# Redesigning a minibinder for a YkvA family protein

The target was a YkvA family protein from Thermomicrobia.

Target sequence: MARVRNLDYRGFYELLRDDLAGYRGEFDEVVLLAPDYFRLLTNLLEDARVPRQARLQIAAALAYFVAPYDVEPEEVYGPLGYLDDLFVCTHVVRELRAMLPTEVLEAAWEAEFDLEATTDAVYERTKQRLGERAAGALAYVGLS

Starting binder sequence: DKEEFDKFIEEGDDKEVIRFIVSDFIYTIRSPDAISPDELEDKLEEYKEILEELKERNDGSFSIRIELVLNLLEFLFSYYMEIIAE

Predicted starting complex, target first:
């Protein structure tokens, strides 16, 4: 049975990429970042420099990403269903900037875009799109 | 309440059941209200049994999600046990 040290997220990363392949539409510049943020969180979870309290916040964001429930389910909204996942994820990443050295966060970020600016933009756009539902997304994973 | 929970598990949409299980487990390990390690392990095993059943009757991307949820719950349980061992 898979245990804590061998969390197997590779299959889910490929699922995200397949779901988003070729998506052109509303919020595509945001939802297409979902695989990058998923990978950021999994890289951080495996990084020995990440302190224990940060691991729980990362796990909460990963739980939201992985669970098939969200405020805007993919079956109803297609790729737009990832907007609340990205909101929760970028909320956690913004919190982690106060908990982790910048070099730890940047080492885990594999995309070519600037991590800080991208995270802030995605956070604000997803929060605005979710409106009052944003608080509900955070509450489900104990982040509010 | 147990009656509402059993009804939700039996009648709920698979996705909503999985979502609840994940949220409840995270809330439980983060709650200041104590749960004994034995009680948490019992909860983990109950949730794993439900998730394994859901995985068996689903396929494709949904089954992949359920497998990762199973692994995540084990990770969270192991992490909780590490904390209380201090």

Every structure and binding outcome here came from computational prediction, not from measurement.

## Round 1: S61M+R65Y

On binder helix 4, Ser61 touched the target's Leu15, while Arg65 lay against Phe12 and Pro68 and hydrogen-bonded to Tyr82 and the Ala67 backbone. Predicted binding was reduced, so the starting design remained the template. The variant could not be placed reliably on the target, leaving the cause unclear.

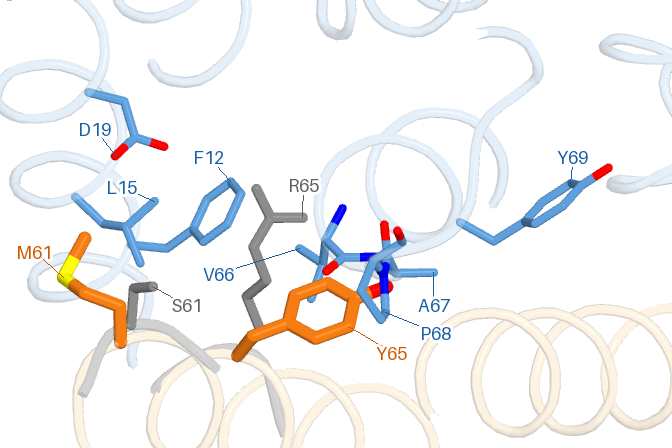
S61M+R65Y overlaid on the earlier pose, with old side chains gray, new ones orange and target residues, including Phe12, Leu15 and Pro68, blue. Only one of the repeated predictions is pictured each time, with dashes for its possible hydrogen bonds; only those that persist from model to model count as bonds in the text.

## Round 2: I26F

Ile26, on binder helix 2, only grazed the target's Ala60, Ala63 and Val141. With phenylalanine, the modelled interface improved, and this became the template. The ring settled against those residues and target Ala59, probably filling space that the small alanines left open.

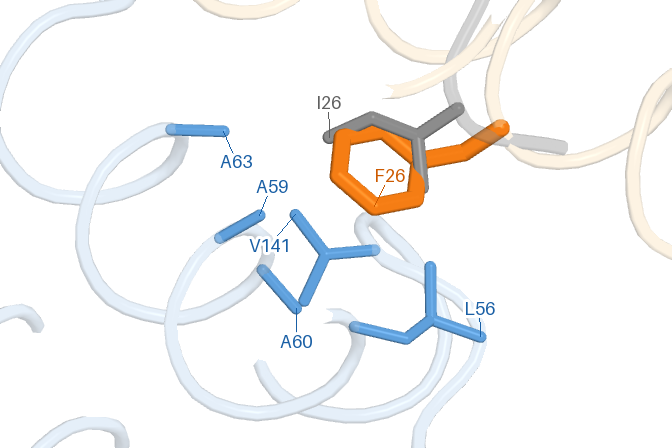
I26F beside target Ala59, Ala60, Ala63 and Val141.

## Round 3: R65I

The template's Arg65 rested on target Phe12 and Val66 and hydrogen-bonded to the backbone of Phe65 and Val66. Isoleucine was computed to be unfavorable and was dropped. It kept the nonpolar contacts but lost the hydrogen bonds, suggesting that arginine's polar tip mattered.

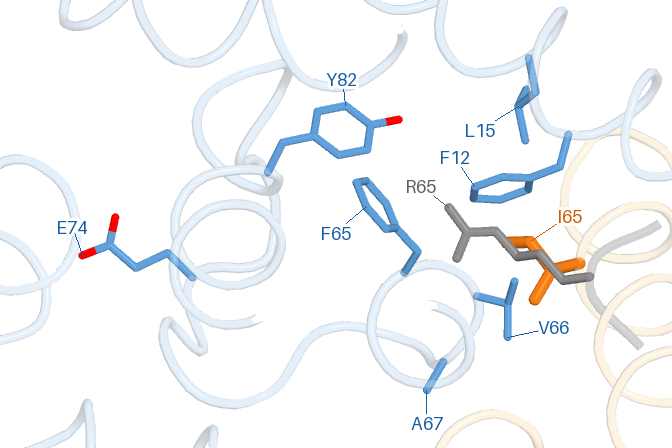
R65I near target Phe12, Phe65 and Val66.

## Round 4: S31H+F75K+Y79D

Binder loop residue Ser31 had no consistent partner. On helix 4, Phe75 touched target Leu45, Arg55 and Ala59, and Tyr79 touched target Arg52 and Leu56. Predicted affinity was higher, and all three changes were kept.

Asp79 formed a salt bridge with target Arg55, Lys75 still reached Leu45, and His31 made no lasting contact. Binder Ile83 also met target Arg52 and Gln53. An acid plausibly suited this arginine-bearing helix, though no change was tested alone.

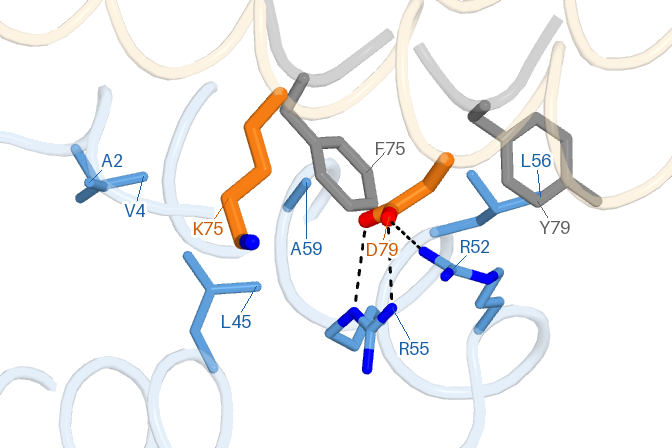
F75K+Y79D facing target Leu45, Arg52, Arg55 and Leu56.

## Round 5: S23D+L68E

Ser23, on binder helix 2, hydrogen-bonded to the backbone of target Tyr140. Leu68, on helix 4, sat among target Asp8, Tyr9, Phe12, Phe38 and Val66. The modelled interface deteriorated sharply, and the pair was discarded.

Asp23 only brushed Tyr140, and Glu68 retained just Phe12 and Val66. Putting a charge into a largely aromatic pocket was probably costly, although the aspartate may have contributed.

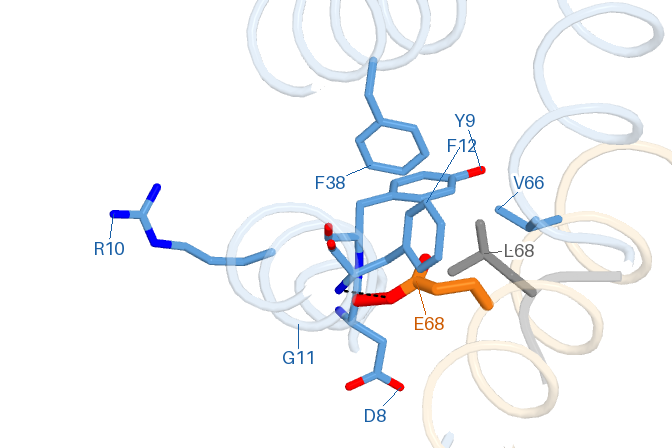
L68E among target Tyr9, Phe12, Phe38 and Val66.

## Round 6: E67Q

Glu67, on binder helix 4, lay against target Asp8 despite their shared negative charge. With neutral glutamine, predicted affinity was lower, so glutamate stayed. Gln67 had no consistent target contact. Losing that touch may have outweighed any relief from repulsion, but the contacts offered no firm explanation.

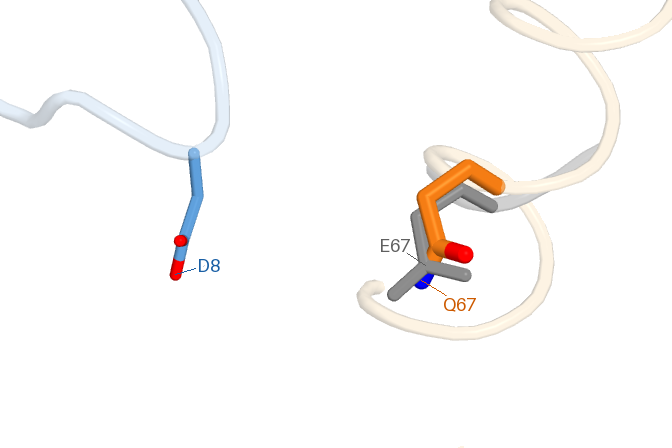
E67Q next to target Asp8.

## Round 7: F26E

The binder's Phe26 covered target Ala59, Ala60, Ala63 and Val141. The glutamate variant was expected to be a much weaker binder and was set aside. Glu26 reached only Ala60, and binder Ser23 lost its hydrogen bond to target Tyr140. Together with round 2, this suggested that the patch preferred a large nonpolar side chain.

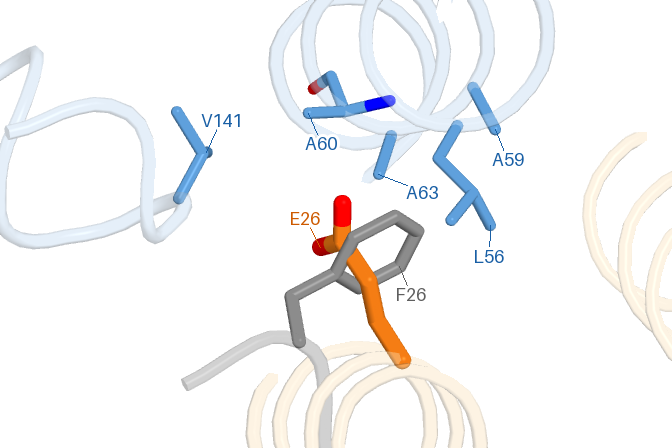
F26E beside target Ala59, Ala60, Ala63 and Val141.

## Round 8: R19Y+Y27R+R65K

On binder helix 2, Arg19 contacted target Tyr69 and Tyr140, and Tyr27 skimmed Ala139 and Gly142. Binder Arg65 touched target Phe12, Val66 and Pro68, bonding to the Val66 backbone. Predicted binding was reduced, and the template stood.

Tyr19 lay against target Pro68, Tyr69 and Tyr140, Arg27 found no regular partner, and Lys65 kept only Phe12. The missing backbone bond echoed round 3, hinting that positive charge alone was insufficient, though the other changes could share the blame.

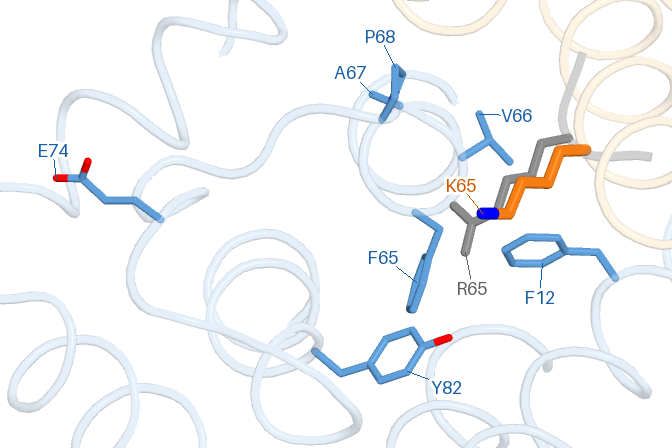
R65K near target Phe12, Val66 and Pro68.

## Round 9: F62L+L68I

On binder helix 4, Phe62 touched target Pro68, and Leu68 occupied the pocket around target Tyr9 and Phe12. The pair was computed to be favorable and entered the template.

Leu62 still met Pro68, while Ile68 kept Tyr9, Phe12 and Val66. Binder Arg19 gained a hydrogen bond to the target's Pro68 backbone. Both positions stayed hydrophobic, so a subtle adjustment of fit may have been responsible.

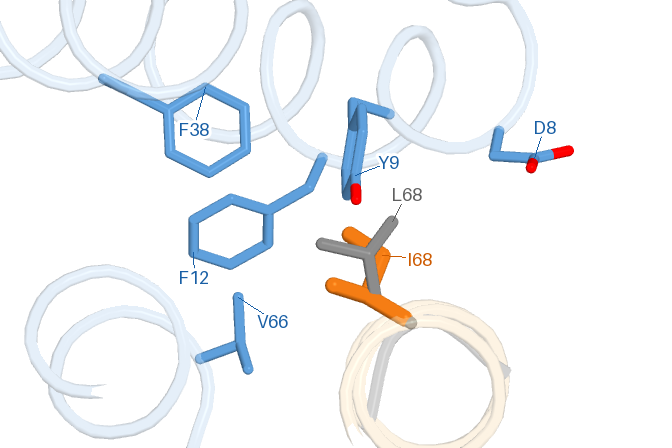
L68I among target Tyr9, Phe12, Phe38 and Val66.

## Round 10: D1S

Asp1, at the binder's N-terminus, made no lasting contact with the target. Predicted binding was essentially unchanged, and the change was not kept. Serine found no partner either, as might be expected so far from the interface.

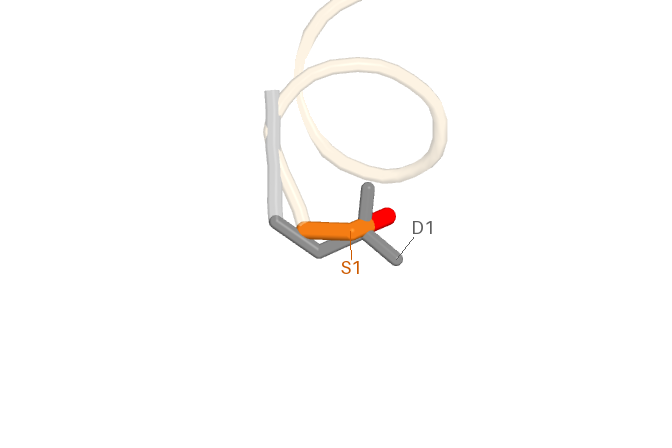
D1S, with no target residue close enough to show.

## Round 11: R19E+V22L+I29S

All three sat on binder helix 2. Arg19 formed a salt bridge with target Asp70, hydrogen-bonded to Pro68 and Tyr140, and touched Tyr69. Val22 also touched Tyr140, while Ile29 had no regular partner. The modelled interface deteriorated, and the template was retained.

Glu19 lost the salt bridge but bonded to the Tyr69 backbone, Leu22 met target Ala63, and Ser29 stayed unengaged. Binder Ser23 and Phe26 lost hold of target Tyr140 and Val141, respectively. Helix 2 may have shifted, though which change moved it was unclear.

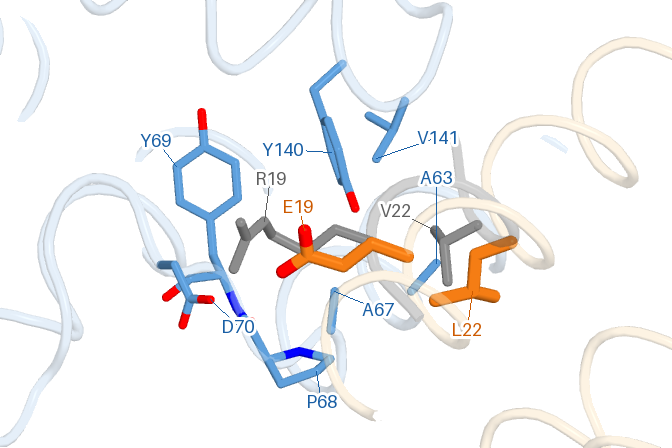
R19E+V22L near target Ala63, Pro68, Tyr69, Asp70 and Tyr140.

## Round 12: D13P+R65L

Binder loop residue Asp13 lay near the similarly charged target Asp70, and binder Arg65 bonded to the target's Val66 backbone. Predicted affinity was far lower, so neither change survived.

Pro13 had no consistent contact. Leu65 touched target Phe12 and Val66 without the hydrogen bond, much as isoleucine had. That loss probably hurt again, and proline may also have strained the loop.

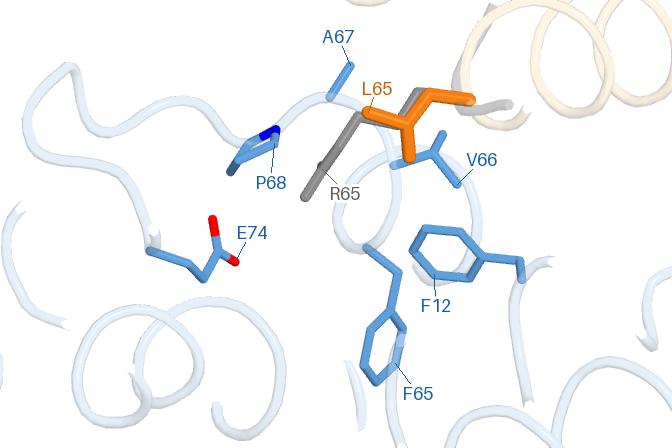
R65L beside target Phe12, Phe65 and Val66.

## Round 13: S23G+S61E

Binder Ser23 leaned on target Tyr140 and bonded to its backbone, while Ser61 scarcely reached target Leu15. Predicted binding was improved, and both changes were carried forward.

Gly23 hydrogen-bonded to Tyr140 through its own backbone, and Glu61 rested against Leu15. Glycine may have allowed a closer approach and glutamate offered more reach, but their effects were not separated.

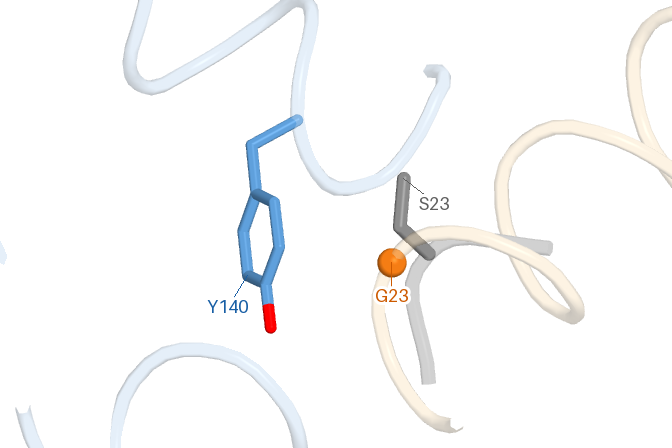
S23G next to target Tyr140.

## Round 14: R30G+I64L

Arg30, on binder helix 2, hydrogen-bonded to the backbone of target Gly142. Ile64, on helix 4, touched target Phe12 and Leu15. The variant was expected to be a stronger binder and became the template.

Gly30 only grazed Gly142, but Leu64 added target Asp8 and Gly11 to its neighbors. Leucine's shape may have fitted this target helix better, although removing the arginine could also have helped.

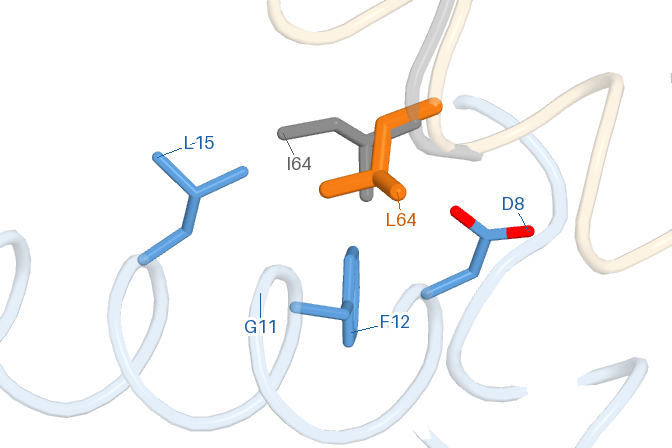
I64L against target Asp8, Gly11, Phe12 and Leu15.

## Round 15: G12K+D33E

Gly12 and Asp33 sat in binder loops without regular target contacts. Predicted affinity stayed about level, and the template was kept. Lys12 just brushed target Asp70, perhaps too loosely for the opposite charges to matter, and Glu33 remained unengaged.

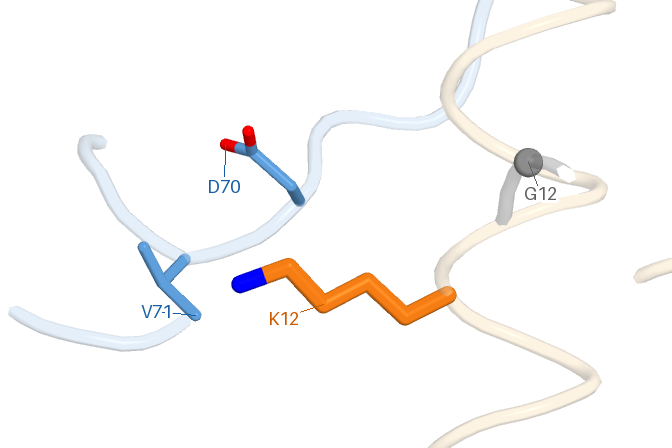
G12K near target Asp70 and Val71, with the old binder overlaid on the new pose.

## Round 16: K2R+V69I

Lys2, on binder helix 1, had no target partner, and Val69, on helix 4, lightly touched target Val66. The modelled interface held steady, so neither change was adopted. Arg2 remained free of the target, while Ile69 met Val66 more fully, a contact that apparently added little.

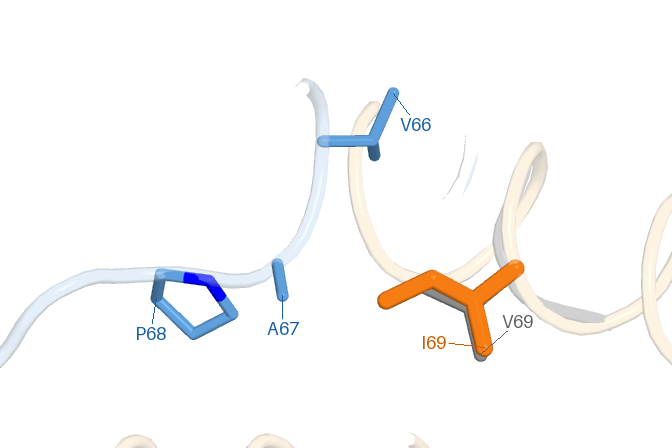
V69I beside target Val66, Ala67 and Pro68.

## Round 17: E4A+R19E

Glu4, on binder helix 1, made no lasting contact, while Arg19 hydrogen-bonded to target Pro68 and Tyr140. Predicted binding was about the same, and the template stood.

Ala4 found no partner. Glu19 touched target Tyr69 and kept the backbone bond to Tyr140, and binder Glu74 gained a salt bridge with target Arg5. Arginine thus seemed dispensable here. Round 11's result may have come from its other changes, or from losing an Asp70 salt bridge that this template already lacked.

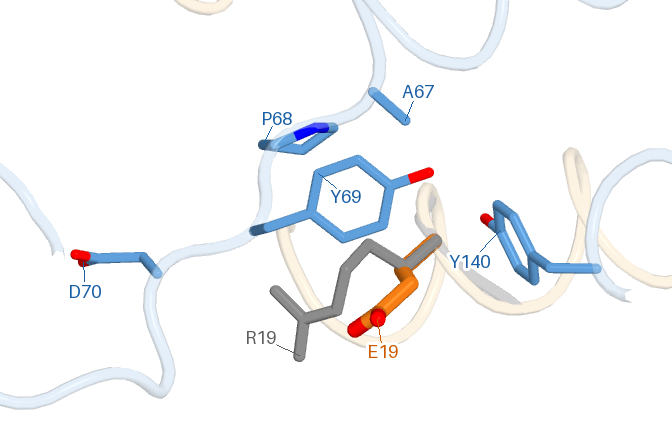
R19E near target Pro68, Tyr69, Asp70 and Tyr140.

## Round 18: D1S+G12K

Neither Asp1 nor Gly12, both in binder loops, had a regular target partner. The combination was computed to be roughly neutral and was left out. Ser1 and Lys12 did not engage the target either, consistent with rounds 10 and 15.

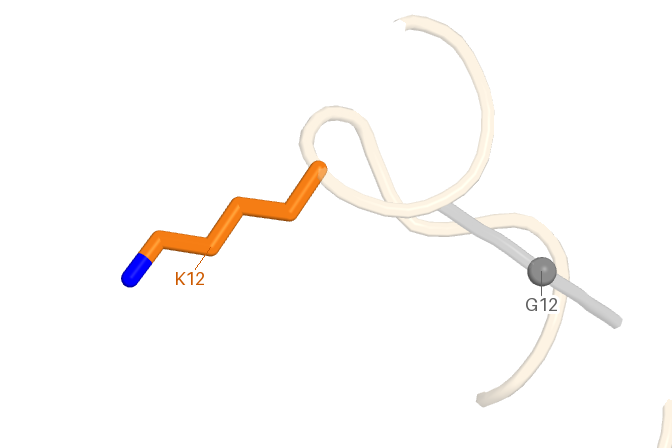
G12K with the old binder overlaid on the new pose and no target residue close enough to show.

## What this target wants from a binder

The best design came from round 14 and carried S23G+I26F+R30G+S31H+S61E+F62L+I64L+L68I+F75K+Y79D. Its interface was modelled with confidence, and its predicted binding was greatly improved over the start.

Final binder sequence: DKEEFDKFIEEGDDKEVIRFIVGDFFYTIGHPDAISPDELEDKLEEYKEILEELKERNDGELSLRIEIVLNLLEKLFSDYMEIIAE

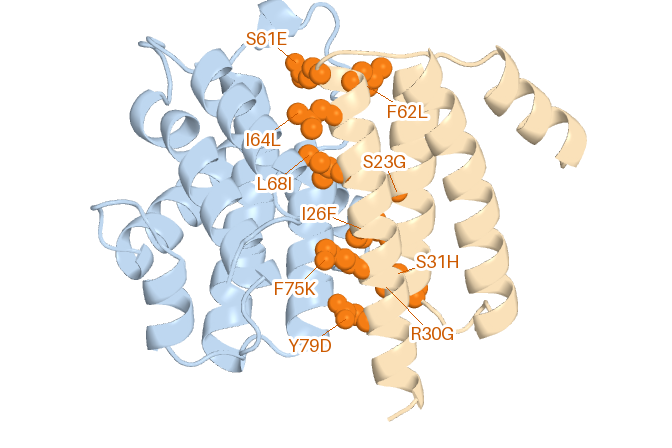
The final complex, with the target pale blue, the binder pale orange and side chains that differ from the start as orange spheres.

The predictions favored a mostly hydrophobic face on binder helices 2 and 4. Single changes gave the clearest support to Phe26, a large ring over the target's Ala59, Ala60, Ala63 and Val141, and to Arg65, which combined packing on target Phe12 with hydrogen bonds to the Val66 and Ala67 backbone. Binder Glu67 was also preferred to glutamine, for less obvious reasons.

Combined changes pointed to aliphatic side chains at binder positions 62, 64 and 68, facing target Pro68, Phe12 and Tyr9. The favored combinations also placed glycine at 23 beside target Tyr140, glutamate at 61 against Leu15, and aspartate at 79, which ended up paired with target Arg52 and Arg55.

The predictions argued against an acid at binder position 26, against the pair of acids at 23 and 68, and against every variant that replaced Arg65. Changes near the binder's N-terminus made little difference.